Q: What is the target, and where does the binder sit?

A: It is a BON domain-containing protein from Planctomycetia, possibly a single domain. The site is a helical face with neighbouring strand and loop residues.

Q: The target sequence is: MNHDSNQFDTTHSLDESSNSSNCCLATIARQRLHSSGYALLKLVQCEQKNGVIVIRGTVSSYFLKQIAQEQLRSIQGMTHIVNELVVQKEL

The starting minibinder, of 88 residues, is: QSSSIRQYRLWILNDDDPVLKRAYEEIVRRLRAIPGVTVRERENPEYLELEARFRSDSDGLANRIKAAARAVVDDDGDPLFVAVRPLQ

How are its mutations judged?

A: Each candidate is compared with the parent sequence, the best design so far. All structures and binding changes are computed predictions, not measurements.

Q: After Leu20Val + Leu80Ala, does the binder attach better?

A: No, it is predicted to attach less well. Both leucines, one helical and one in a loop, rest against target Tyr62. The candidate has no reliable pose, but smaller side chains may cover that ring poorly.

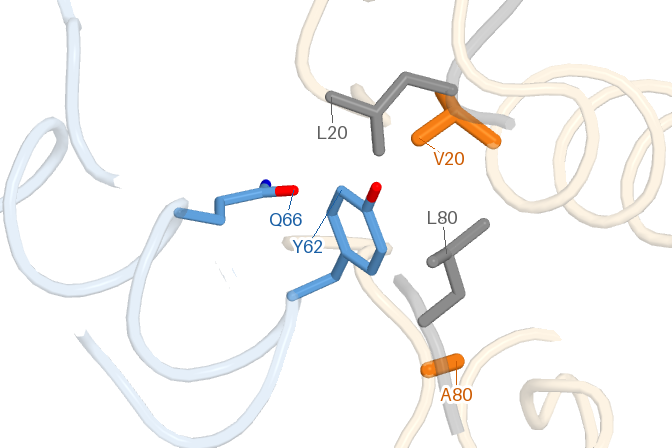
Leu20Val + Leu80Ala near target Tyr62 and Gln66, with old side chains gray, new ones orange and target residues blue. In every panel, a dashed line is a polar contact in that particular model; some don't hold up in repeat predictions, and the text doesn't count them.

Q: Consider Tyr47Arg + Asp76Val. Does it raise, lower or preserve binding?

A: It lowers predicted binding sharply, leaving the placement uncertain. The binder's Tyr47 hydrogen-bonds to target Glu70 and lies against target Arg73, which might repel an arginine. Valine cannot keep Asp76's salt bridge to target Lys89.

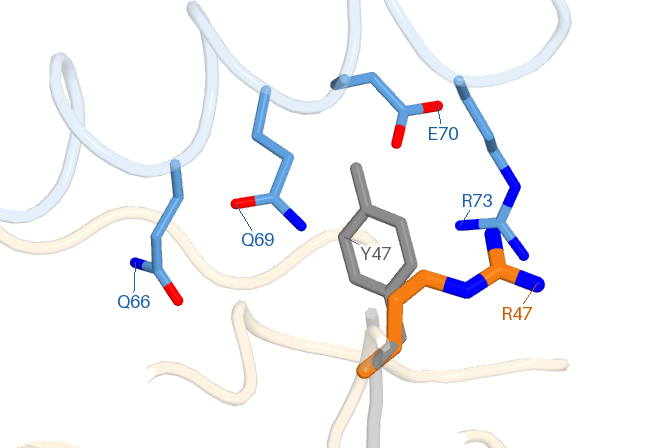
Tyr47Arg, overlaid on the parent's pose, near target Glu70 and Arg73.

Q: Does Leu13Asp + Asp74Val strengthen or weaken the complex?

A: It weakens the modelled complex, and no dependable pose emerges. The binder's strand residue Leu13 nestles against target Lys65, Gln66 and Gln69, where burying a charge may be costly. Asp74Val also removes a partner of target Lys89.

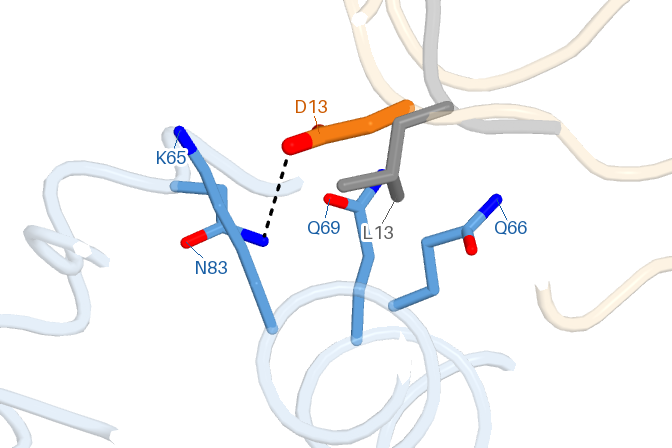
Leu13Asp near target Lys65, Gln66 and Gln69.

Q: Does the binder attach better after Leu13Lys + Val82Tyr?

A: No, predicted attachment is far weaker, with no clear pose. Lysine might be repelled by target Lys65, while tyrosine might crowd target Gln66, which the loop valine touches.

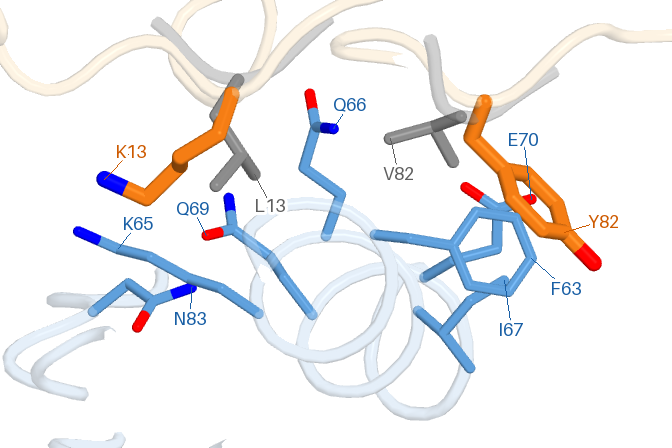
Leu13Lys + Val82Tyr, overlaid on the parent's pose, near target Lys65 and Gln66.

Q: What does Leu13Val + Leu80Tyr do to binding?

A: It lowers computed binding. Valine trades target Lys65 for Asn83 and makes a backbone hydrogen bond to target Gln66, while tyrosine still meets target Tyr62. The binder's Asp78 loses its salt bridge to target Lys89, which may contribute.

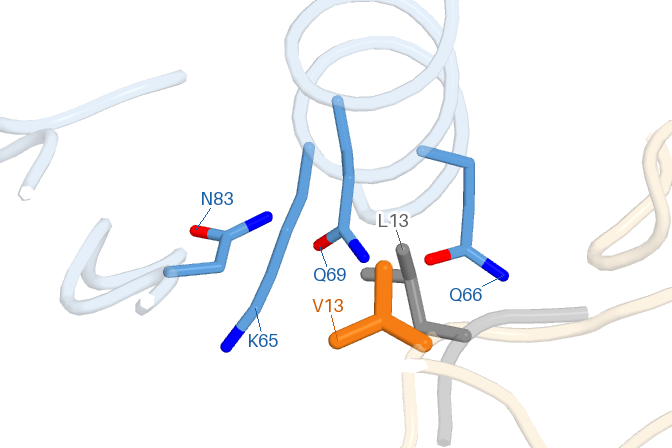
Leu13Val near target Lys65, Gln66 and Asn83.

Q: Does Leu13Phe + Pro79Val strengthen or weaken the complex?

A: It greatly weakens the predicted complex, whose arrangement becomes uncertain. Phenylalanine may be too bulky for leucine's place. The proline only grazes target Phe63, but could shape its own loop.

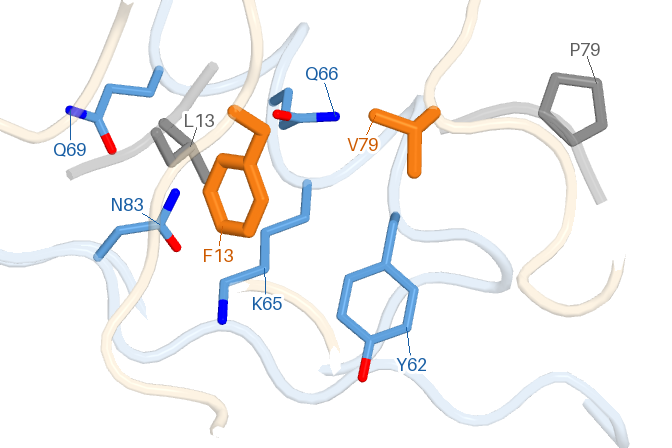
Leu13Phe + Pro79Val, overlaid on the parent's pose, near target Tyr62 and Gln66.

Q: After Trp11Arg + Leu13Ala, is attachment better?

A: No, it is predicted to be about as before, so the parent sequence stays. Arginine replaces tryptophan's packing and hydrogen bond at target Glu70 with a salt bridge. That may offset alanine's much lighter contact.

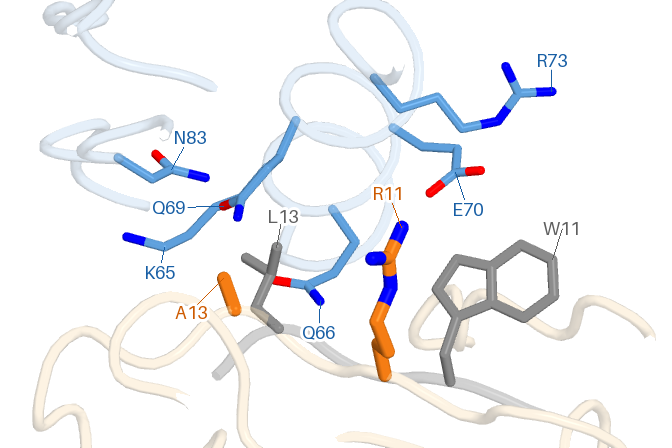
Trp11Arg + Leu13Ala near target Gln66, Gln69 and Glu70.

Q: Consider Glu46Gln + Val82Ser. Does binding rise, fall or hold?

A: Predicted binding holds, and neither mutation is kept. Glutamine retains glutamate's contact with target His80 and its hydrogen bond to the target's Ile81 backbone, suggesting these need no charge. Serine leaves target Gln66 and only brushes Ile67 and Glu70.

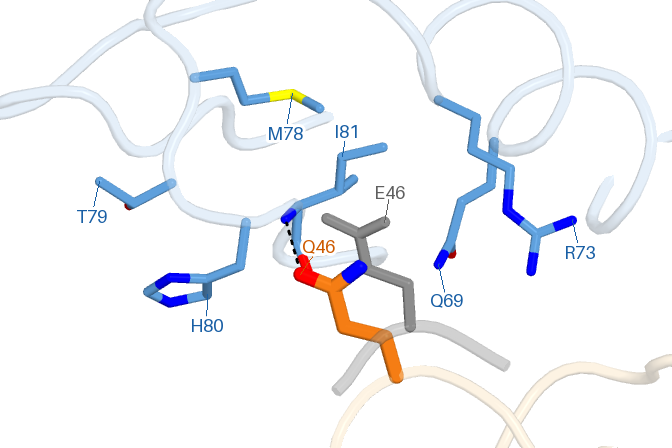
Glu46Gln near target His80 and Ile81.

Q: Does Glu46Leu + Asp74Glu strengthen or weaken the complex?

A: It weakens it severely in the prediction, with no trustworthy pose. Leucine's side chain cannot hydrogen-bond to target Ile81, and the longer acid may fit target Lys89 poorly.

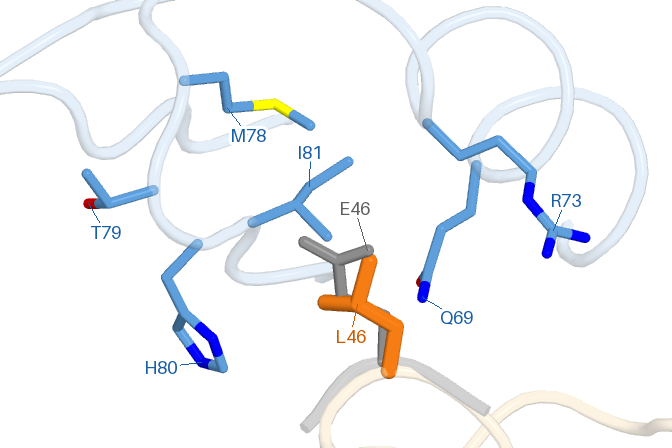
Glu46Leu near target His80 and Ile81.

Q: Does Ile12Thr + Asp15Pro make the binder attach better?

A: No, it is expected to attach far less well, and its position is unresolved. The isoleucine hardly reaches target Gln66. Proline removes a salt bridge to target Lys65 and may distort the binder's loop.

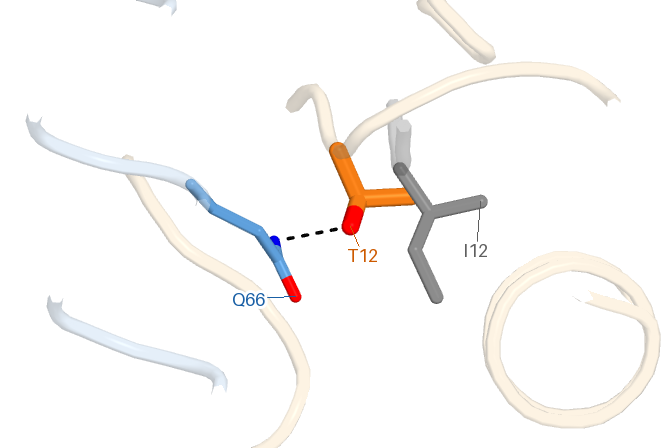
Ile12Thr near target Gln66.

Q: Consider Glu46Arg + Leu80Val. Does it raise, lower or preserve binding?

A: It raises predicted binding, and both mutations enter the parent sequence. Arginine hydrogen-bonds to target His80 in place of the Ile81 backbone, while valine loses most contact with target Tyr62. These contacts do not clearly explain the gain.

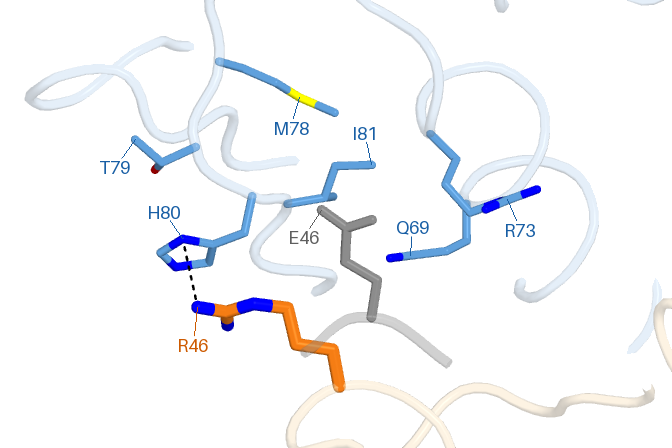
Glu46Arg near target His80 and Ile81.

Q: Does Arg46Glu + Ala68Val strengthen or weaken that complex?

A: It strengthens the modelled complex, so the parent sequence is now the start plus Ala68Val + Leu80Val. The restored glutamate regains the target's Ile81 backbone. Binder position 68, in a helix, makes no steady target contact either way, so any effect there is presumably indirect.

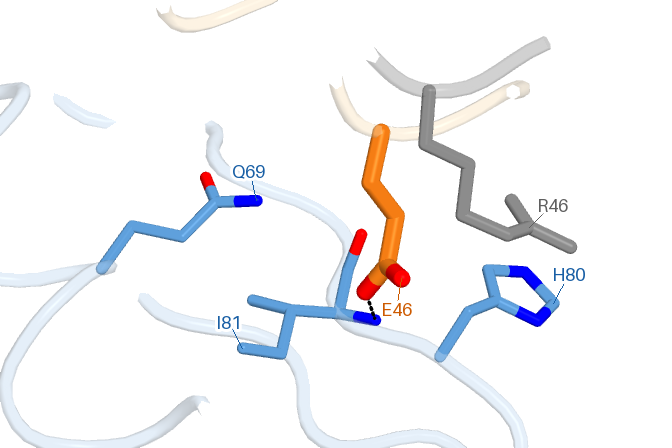
Arg46Glu near target Gln69, His80 and Ile81.

Q: After Leu13Asp + Asp74Phe, does the binder attach better?

A: No, computed attachment is much poorer, without a settled pose. Aspartate again replaces a well-packed leucine, and target Lys89 loses an acidic partner. Either could be responsible.

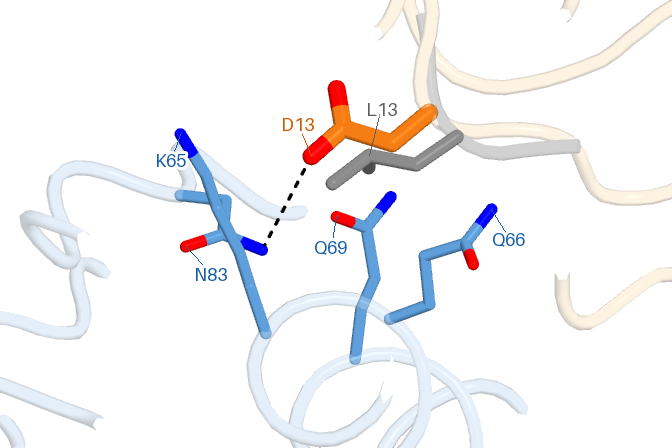
Leu13Asp near target Lys65, Gln69 and Asn83.

Q: How does Tyr47Glu + Asp78Ser affect binding?

A: It lowers predicted binding greatly. Glutamate gains a salt bridge to target Arg73, but gives up the ring's packing and approaches the like-charged target Glu70. Serine scarcely reaches target Lys89, losing that salt bridge.

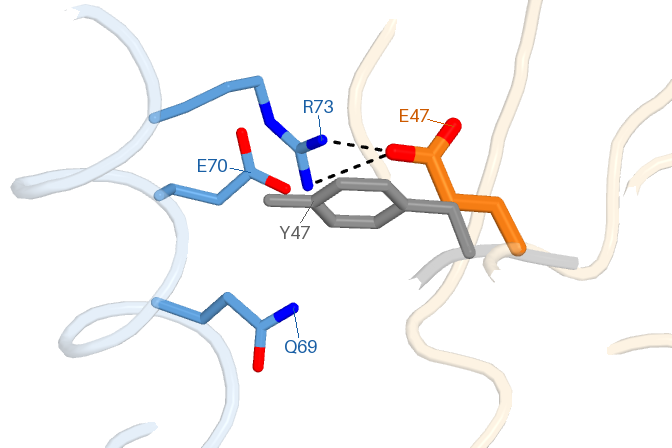
Tyr47Glu near target Gln69, Glu70 and Arg73.

Q: Does Leu13Ala + Asp78Ser strengthen or weaken the complex?

A: It weakens the predicted complex drastically, leaving no reliable pose. Alanine is tolerated alongside Trp11Arg, but here reduced packing may compound the loss of a bridge to target Lys89.

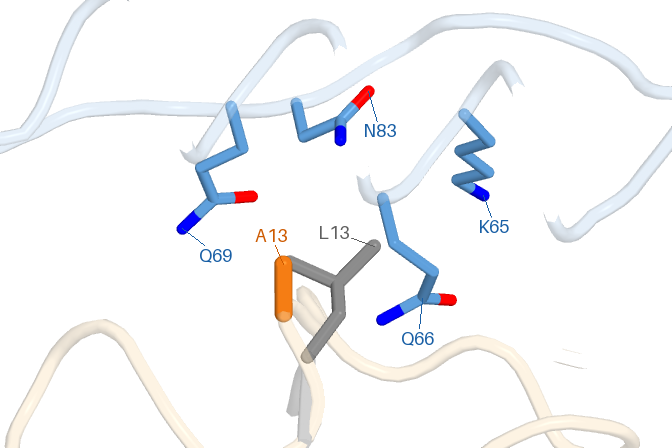
Leu13Ala near target Lys65, Gln69 and Asn83.

Q: Is attachment better after Tyr47Phe + Phe81Arg?

A: No, it is predicted to be far worse. Arginine keeps the loop phenylalanine's contacts with target Phe63, Gln66, Ile67 and Glu70, adding a salt bridge to the last. However, the binder's Trp11 loses its hydrogen bond to that glutamate, and its Phe47 only skims target Gln69. The losses may outweigh the bridge.

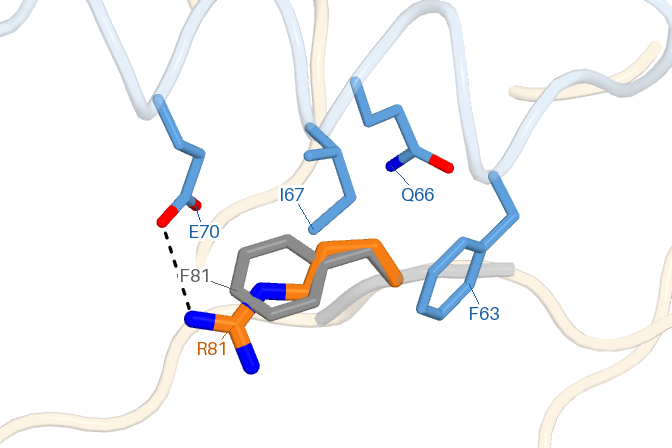
Phe81Arg near target Phe63, Ile67 and Glu70.

Q: Consider Glu49Ala + Ala83Pro. Does it raise, lower or preserve binding?

A: It raises computed binding, and both mutations are kept. Proline gives its loop a new contact with target Glu70, and the binder's Trp11 gains contacts with target Gln66 and Gln69. Binder position 49 has no steady target contact before or after, though its contribution cannot be excluded.

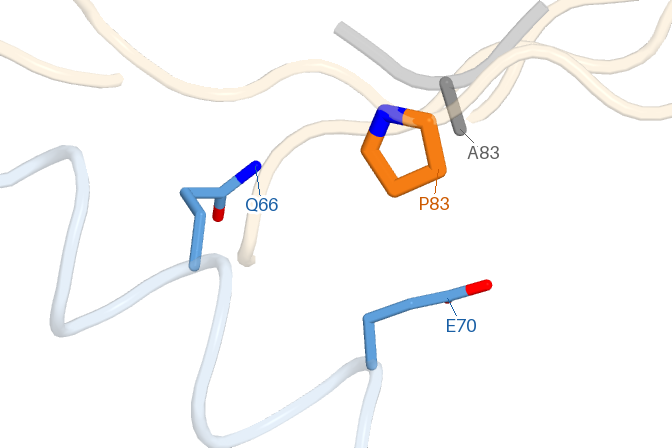
Ala83Pro near target Gln66 and Glu70.

Q: Which design is best overall?

A: The one carrying Glu49Ala + Ala68Val + Leu80Val + Ala83Pro, with a confidently modelled interface and far better predicted binding than the start.

Its sequence is: QSSSIRQYRLWILNDDDPVLKRAYEEIVRRLRAIPGVTVRERENPEYLALEARFRSDSDGLANRIKAVARAVVDDDGDPVFVPVRPLQ

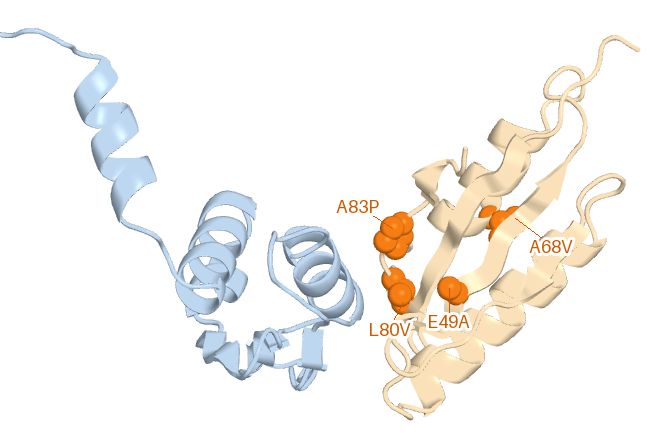
The final complex, with the target pale blue, the binder pale orange and side chains that differ from the start as orange spheres.

Q: What does this target want from a binder?

A: The predictions favor hydrophobic and aromatic side chains along its helical face. The binder's Val19, Leu20 and Val80 cover target Tyr62, and its Phe81 meets target Phe63 and Ile67. Its Trp11, Leu13, Tyr47 and Pro83 line the target from Lys65 to Glu70, with the tryptophan and tyrosine also supplying hydrogen bonds.

Around that core, they favor aspartates at binder position 15 for target Lys65, and at 74, 76 and 78 for target Lys89. Binder position 46 appears to suit a long polar side chain, whatever its charge.

Because the mutations come in pairs, individual preferences remain inferences. The predictions argue against charge or extra bulk at binder position 13, replacing Tyr47, and stripping acids from the loop facing target Lys89. A new salt bridge is no assurance of improvement when packing or hydrogen bonds are lost with it.